Engineer: The target is a four helix bundle protein from Flavobacteriales: MRFTSKSDLLLPLHHIQRAIHAFFAEVNEQALQLIMHHPECEAEAQRIVRKSNSLLRQHIGTFKSTLWQTNTDSAALKKLCNDAQTDSLKLLRRIQQAAANPEAFAAARPTNKKA

The starting binder is a nanobody, numbered sequentially along its chain: DVQLQESGGGSVQAGGSLTLSCTASGLISQIYTMGWYRQAPGKERELIATISRRGTTNYKDSVQGRFIITRDNTGDNTKSTVTLQMNRLKPEDTAVYYCNTVDRQTYRLTWGQGTRVTVSS

Structure prediction before any mutation:
């Protein structure tokens, strides 16, 4: 869909921005679940969240920058949303990998020397 | 920052009951989920029960039906207390019991210092 003015984009743009935020909110929620169920993954989860927050800022920035360009169309906006989703899925897979092999992160778990 | 203090540990005969408490203080509005772990001598620490902010509970199979986790929802802004009621205790429940939580803004775990439970046959 090609947009002819900024006012024609207001509702679809709000939905796209919300979707991008939701992709990374899901990553961060799953990182909390990872920590609760696998405490040894605390540091890995924190690394994933830092990357998630950085990617969110990048994608929102790119989205806003693209919105104000004179040649913006619906294909460019769809690509922005898909790129953000792809990055979020990579982080979700990283969470799944940590949950499947939490002993790889045993140095970060609470140990007898803490107790 | 959140601080955790466990209490209620002790010695009991098999078949008996104990109640553990974990009181969180500090920035308690940032608490995501509170949980109980235990570590028996020579064993790895294991998660046995969790309770979410909304009160949803989960239990490890070995304690399901015997242990009850509850959370104080009275709205005290300075403290949050989680209770683990342990019933029909067995010698294999002998362990140091730890409460923990994760901060939902920093993603940092906090552990209590632990409280010892000994179950004699």
């Amino acid at each position: 869909m090609r947009f002819t003015s900024k006012s024609d984009l207001l509702l679809p743009l709000h939905h796209i921005q919300r979707a991008i935020h939701a992709f990374f909110a899901e990553v961060n929620e799953q990182a909390l679940q990872l920590i609760m169920h696998h405490p040894e993954c605390e540091a890995e989860a924190q690394r994933i969240v830092r990357k998630s927050n950085s990617l969110l800022r990048q994608h929102i920035g790119t989205f806003k920058s693209t919105l104000w360009q004179t040649n913006t169309d619906s294909a460019a906006l769809k690509k922005l949303c898909n790129d953000a989703q792809t990055d979020s899925l990579k982080l979700l897979r990283r969470i799944q990998q940590a949950a499947a092999n939490p002993e790889a992160f045993a140095a970060a778990r609470p140990t007898n020397k803490k107790a | 920052d959140v601080q955790l203090q466990e209490s209620g540990g002790g010695s009991v005969q098999a078949g008996g009951s104990l109640t553990l408490s974990c009181t969180a203080s500090g920035l308690i509005s940032q608490i995501y989920t509170m949980g109980w772990y235990r570590q028996a001598p020579g064993k790895e620490r294991e998660l046995i029960a969790t309770i979410s902010r909304r009160g949803t509970t989960n239990y490890k199979d070995s304690v399901q039906g015997r242990f009850i986790i509850t959370r104080d929802n009275t709205g005290d802004n300075t403290k949050s207390t989680v209770t683990l009621q342990m019933n029909r205790l067995k010698p294999e429940d002998t362990a140091v019991y730890y409460c923990n939580t994760v901060d939902r803004q920093t993603y940092r775990l906090t552990w209590g210092q632990g409280t010892r439970v000994t179950v004699s046959s």

Analyst: Every structure and change in binding here is a computed prediction, with nothing measured at the bench.

Engineer: The first candidate is Tyr107Phe, in the binder's CDR3. The tyrosine packs against target Leu32, Ile35 and Val49, with a backbone hydrogen bond to Gln46. Does the mutation weaken or strengthen the predicted grip?

Analyst: It weakens it, so the starting design remains the incumbent. Phenylalanine keeps those contacts and adds target Asn28 and Ala31. The missing hydroxyl may matter, but the contacts don't show how.

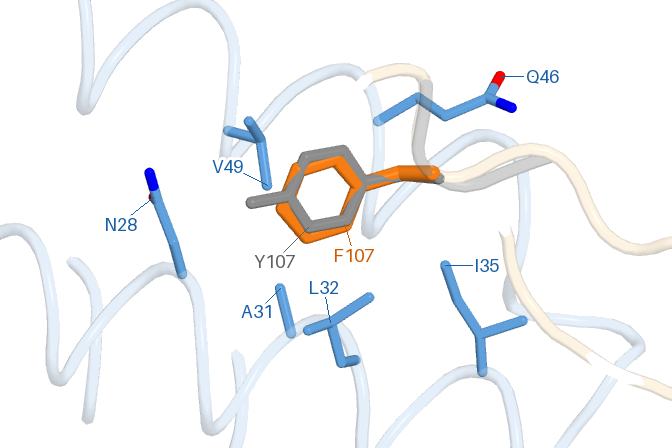
Tyr107Phe near target Leu32, Ile35 and Val49, with the old side chain gray, the new one orange and target residues blue. Here and below, any dashes link polar atoms that lie close in one sampled model; some don't hold up in repeat predictions, and the text doesn't count them.

Engineer: Also in CDR3, Leu109 rests on target Ile35, Pro39 and Glu42, and its backbone hydrogen-bonds to Glu42. Is Leu109Ser predicted to bind more strongly?

Analyst: Yes, it appears stronger and becomes the incumbent. Serine keeps the backbone bond and adds a side-chain hydrogen bond to Glu42. Leucine's packing goes, as does binder Val102's contact with target Leu32. A small hydroxyl probably suits the neighboring carboxylate better than a hydrocarbon does.

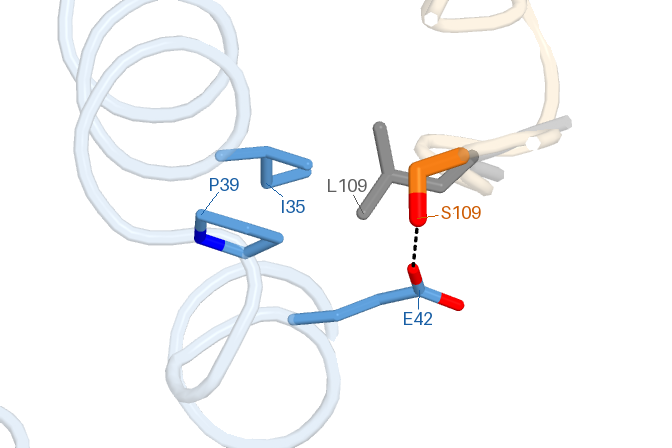
Leu109Ser beside target Ile35, Pro39 and Glu42.

Engineer: With Ser109 in place, Tyr107 still touches target Leu32, Ile35, Val49 and Gln46. Does Tyr107Phe improve binding here, or is it a liability?

Analyst: It's a predicted liability again. The ring picks up target Asn28 and Ala31 as before, so additional contacts need not mean a better design.

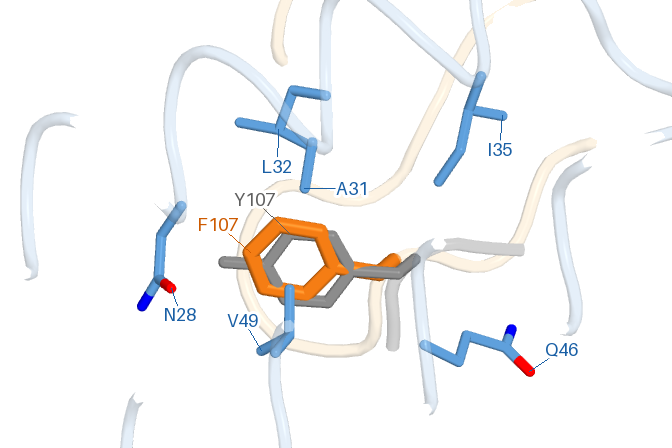
Tyr107Phe among target Asn28, Ala31, Leu32, Ile35, Gln46 and Val49.

Engineer: The binder's Tyr32, in CDR1, hydrogen-bonds to target Glu29 and Gln33 and lies against Glu29 and Leu32. Does Tyr32Glu make a weaker binder?

Analyst: Yes, weaker in the model. Glutamate retains only the Leu32 contact, and binder Tyr37 trades packing on target Pro39 for Met36. Losing both hydrogen bonds and putting an acid near Glu29 probably both hurt.

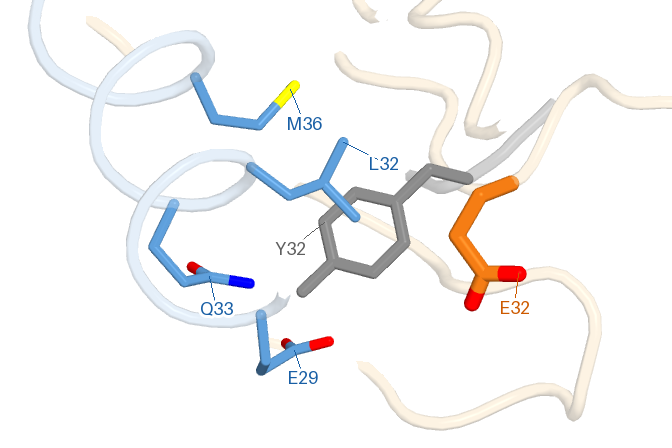
Tyr32Glu near target Glu29, Leu32, Gln33 and Met36.

Engineer: Tyr32Asp replaces that same tyrosine, with its bonds to target Glu29 and Gln33. Which binds more strongly, this candidate or the incumbent?

Analyst: The incumbent, by prediction. Aspartate makes no lasting contact, and binder Thr33 leaves target Met36, although binder Val102 and Arg104 gain contact with target Leu32. Neither acid seems able to replace the ring and its hydroxyl.

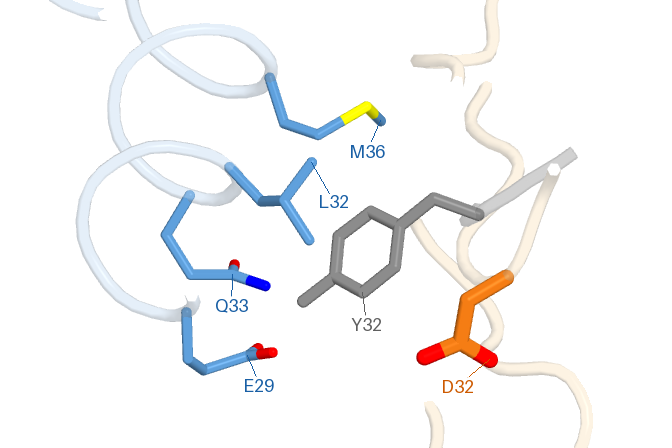
Tyr32Asp near target Glu29, Leu32, Gln33 and Met36.

Engineer: What does Tyr107Ser do to the grip? It replaces the ring lying across target Leu32, Ile35 and Val49.

Analyst: It greatly weakens the predicted grip. Serine touches only target Gln46, keeping the backbone bond, and binder Tyr37 swaps target Pro39 for Met36. A hydroxyl without the ring apparently cannot cover this hydrophobic patch.

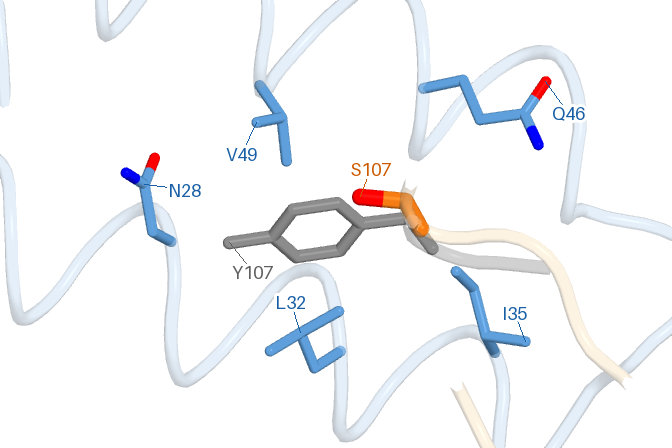
Tyr107Ser with target Asn28, Leu32, Ile35, Gln46 and Val49.

Engineer: Asn58, in the binder's CDR2, has no consistent contact with the target. Is Asn58Ile expected to bind more strongly?

Analyst: Yes, it appears stronger, and it joins Ser109 in the incumbent. Isoleucine packs against target Met36 and His37, and the binder shifts. Its Arg104 gains target Leu32, while its Leu47 loses His37 and its Val102 loses Met36. A branched hydrophobic side chain plausibly suits the exposed methionine, though the shift may contribute too.

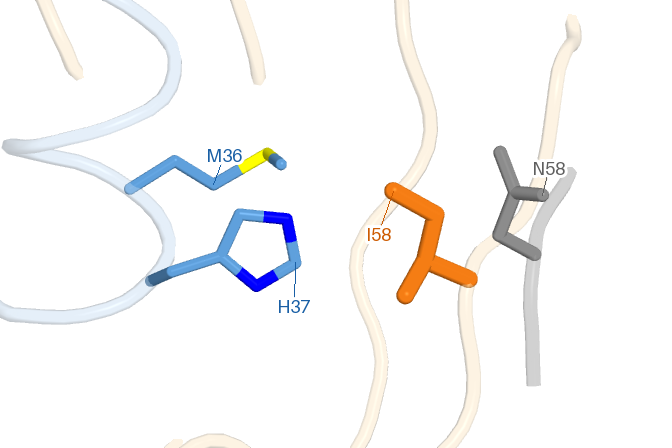
Asn58Ile beside target Met36 and His37.

Engineer: Ser52, also in CDR2, likewise lacks a stable contact. Is Ser52Arg an improvement or a liability?

Analyst: Neither; it's predicted to be about neutral, and serine stays. Arginine forms a salt bridge with target Glu29, but the cost of shedding water and fixing a flexible side chain may cancel the benefit.

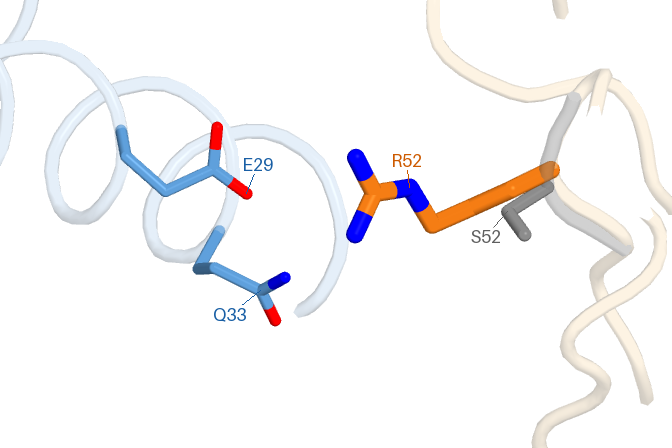
Ser52Arg near target Glu29 and Gln33.

Engineer: In CDR3, Arg104 leans on target Leu32. Does Arg104Trp weaken the binder?

Analyst: Yes, it's predicted to be much weaker. The model cannot place this candidate reliably, so there are no contacts to interpret. The rigid indole may not fit where a flexible chain does.

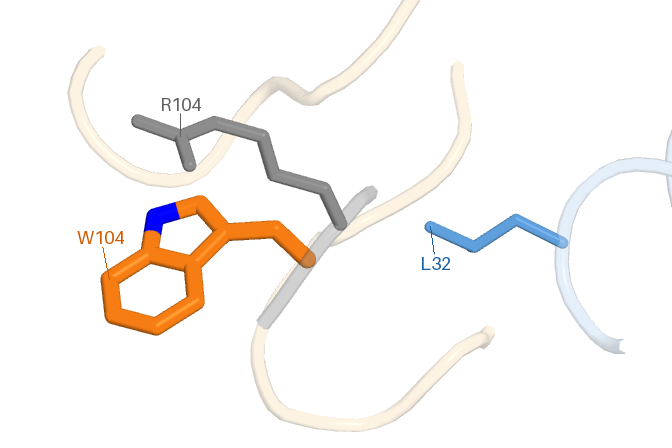
Arg104Trp beside target Leu32.

Engineer: Arg104Leu changes that same contact with target Leu32. How does it rank against the incumbent?

Analyst: The incumbent is predicted to bind more strongly. Leucine packs against target Asn28, Glu29 and Leu32, but the binder moves. Its Thr33 gains hydrogen bonds to Glu29 and contact with Gln33, while its Tyr32 loses both hydrogen bonds and its Leu32 packing. The new arrangement seems to cost more than it returns.

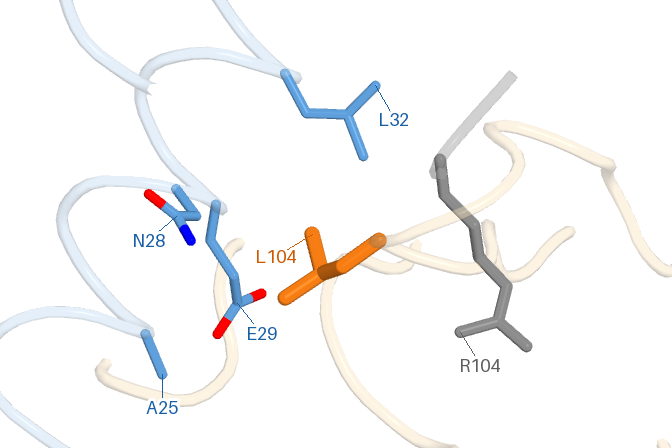
Arg104Leu near target Ala25, Asn28, Glu29 and Leu32.

Engineer: Binder Ser109 hydrogen-bonds to target Glu42 through backbone and side chain. Does Ser109Asn tighten or loosen the grip?

Analyst: It loosens the predicted grip considerably. Both bonds survive, and binder Val102 regains target Met36, but binder Ile58 loses Met36 and Tyr107 loses a contact it has acquired with target Asn28. Those changes hardly explain so large a drop; the bigger amide may disturb the fit.

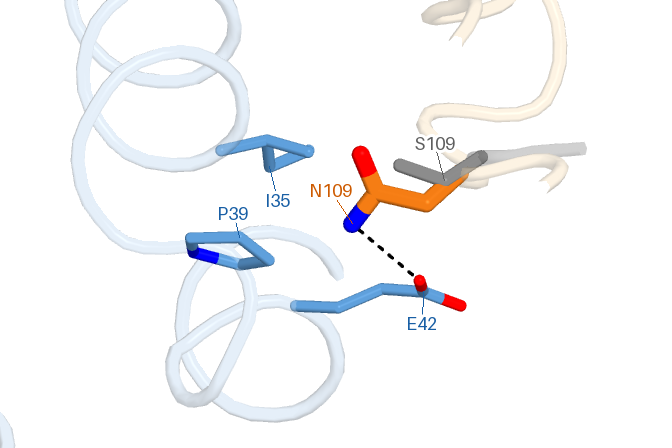
Ser109Asn beside target Ile35, Pro39 and Glu42.

Engineer: Binder Tyr107 now covers target Asn28, Leu32, Ile35 and Val49, with its backbone bond to Gln46. Is Tyr107Asn predicted to bind more strongly?

Analyst: No, it appears far weaker. The binder sits differently, and asparagine only grazes target Leu32. A short polar side chain probably cannot anchor the loop on this patch.

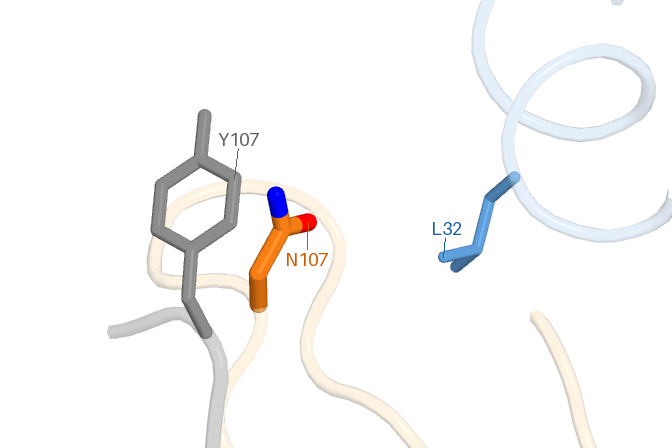
Tyr107Asn near target Leu32, with the old binder laid onto the new pose.

Engineer: Next door in CDR3, Arg108 only brushes target Glu42 and Gln46. Does Arg108Tyr help or hurt?

Analyst: It's a large predicted liability. Tyrosine packs against Gln46, while binder Ile58 loses target Met36. The contacts don't account for that much damage, but arginine's positive charge near Glu42 may matter.

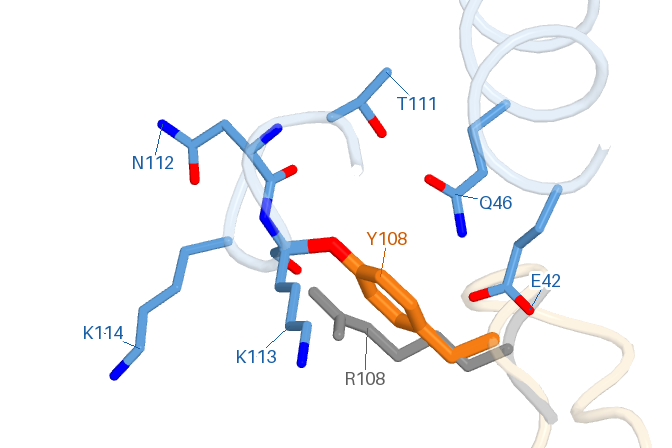
Arg108Tyr near target Glu42, Gln46 and the stretch from Thr111 to Lys114.

Engineer: Tyr107Lys replaces the ring on target Asn28, Leu32, Ile35 and Val49. Is that a weaker binder?

Analyst: Yes, far weaker in the prediction, with no dependable binding arrangement. Lysine is long, but it has no flat face and would probably bring a charge against hydrophobic residues.

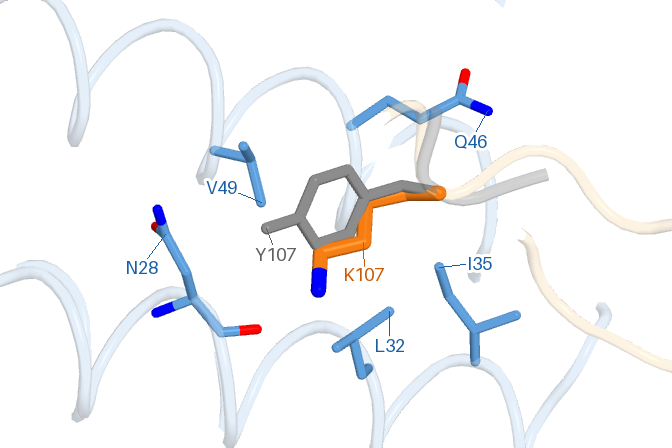
Tyr107Lys laid onto the earlier design's pose, near target Asn28, Leu32, Ile35, Gln46 and Val49.

Engineer: Ser109Glu changes the serine bonded to target Glu42. Which ranks higher, the candidate or the incumbent?

Analyst: The incumbent is predicted to bind far more strongly, and the candidate's placement is uncertain. Glutamate would likely repel Glu42 and, like leucine and asparagine, may be too large here.

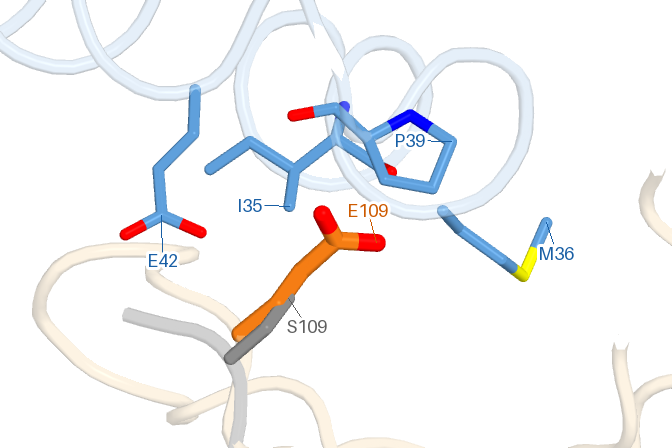
Ser109Glu laid onto the earlier design's pose, near target Ile35, Met36, Pro39 and Glu42.

Engineer: Arg108Gly removes the side chain that skims target Glu42 and Gln46. Does the grip strengthen or weaken?

Analyst: It weakens sharply in the model. Glycine stays marginally in touch with both, but the binder shifts. Its Tyr32 loses packing on target Glu29 and the bond to Gln33, and its Thr33 loses Met36. Since tyrosine also fares poorly, arginine may supply useful charge or support the loop's shape.

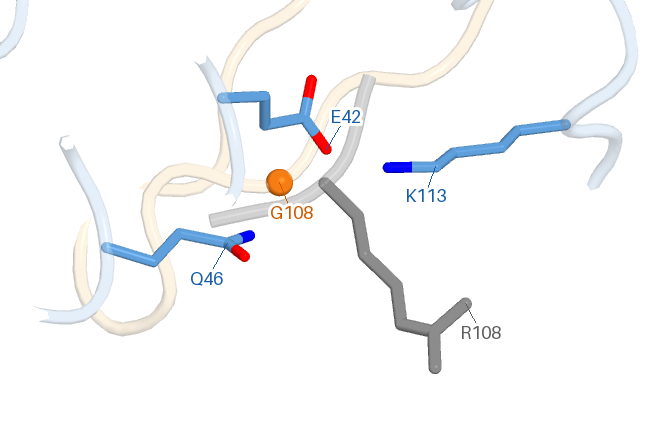
Arg108Gly near target Glu42, Gln46 and Lys113, with the old binder laid onto the new pose.

Engineer: Tyr107Thr again replaces the ring spanning target Asn28, Leu32, Ile35 and Val49. Is it predicted to bind more strongly?

Analyst: No, it appears far weaker. The binder adopts another orientation, where threonine has no persistent target contact. Its methyl group is probably too little to stand in for an aromatic ring.

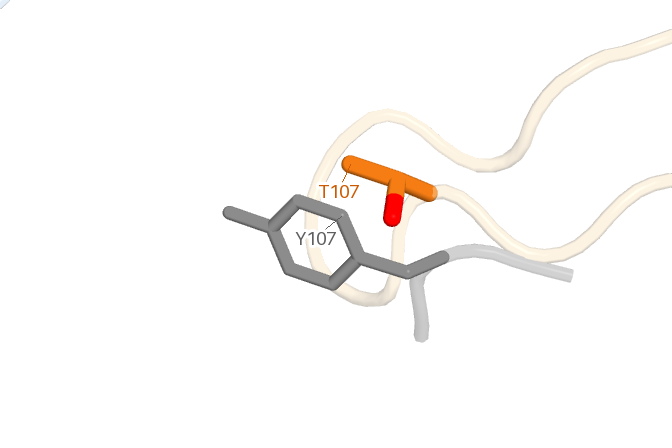
Tyr107Thr with the old binder laid onto the new pose and no target residue close enough to draw.

Engineer: Which design comes out best overall?

Analyst: The one carrying Asn58Ile+Leu109Ser, which is predicted to bind far better than the start, with a confidently modelled interface: DVQLQESGGGSVQAGGSLTLSCTASGLISQIYTMGWYRQAPGKERELIATISRRGTTIYKDSVQGRFIITRDNTGDNTKSTVTLQMNRLKPEDTAVYYCNTVDRQTYRSTWGQGTRVTVSS

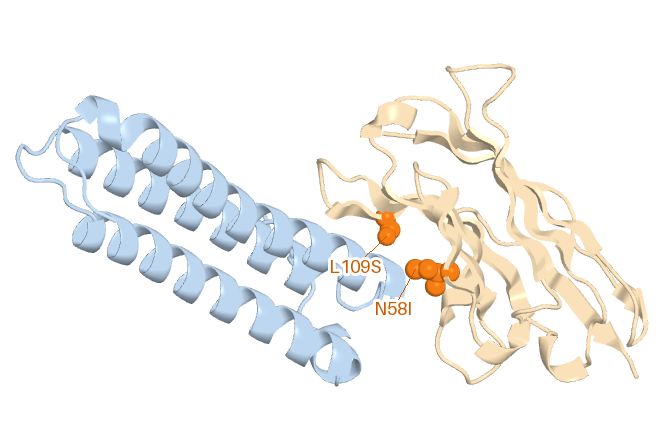
The final complex, with the target pale blue, the binder pale orange and the side chains changed from the start as orange spheres.

Engineer: What does this target want from a binder?

Analyst: The predictions favor covering its hydrophobic helical surface and supplying hydrogen bonds around the edges. Target Leu32, Ile35 and Val49 want an aromatic ring at binder position 107, preferably tyrosine, with a backbone bond to target Gln46. Target Met36 and His37 suit a hydrophobic isoleucine at binder position 58.

At the edges, binder Tyr32 bonds to target Glu29 and Gln33, and the small Ser109 bonds to target Glu42. Arginine is the preferred residue among those tried at binder positions 104 and 108, despite its modest contacts. The framework contributes too, with Tyr37 bonding to target Met36's backbone and joining Trp111 against target Pro39, though neither binder residue is mutated here.

The predictions argue against acids at binder positions 32 and 109, which face target glutamates, against larger side chains at 109, and against losing the ring at 107. They also give no reason to prefer a mutation merely because it adds a contact or a salt bridge.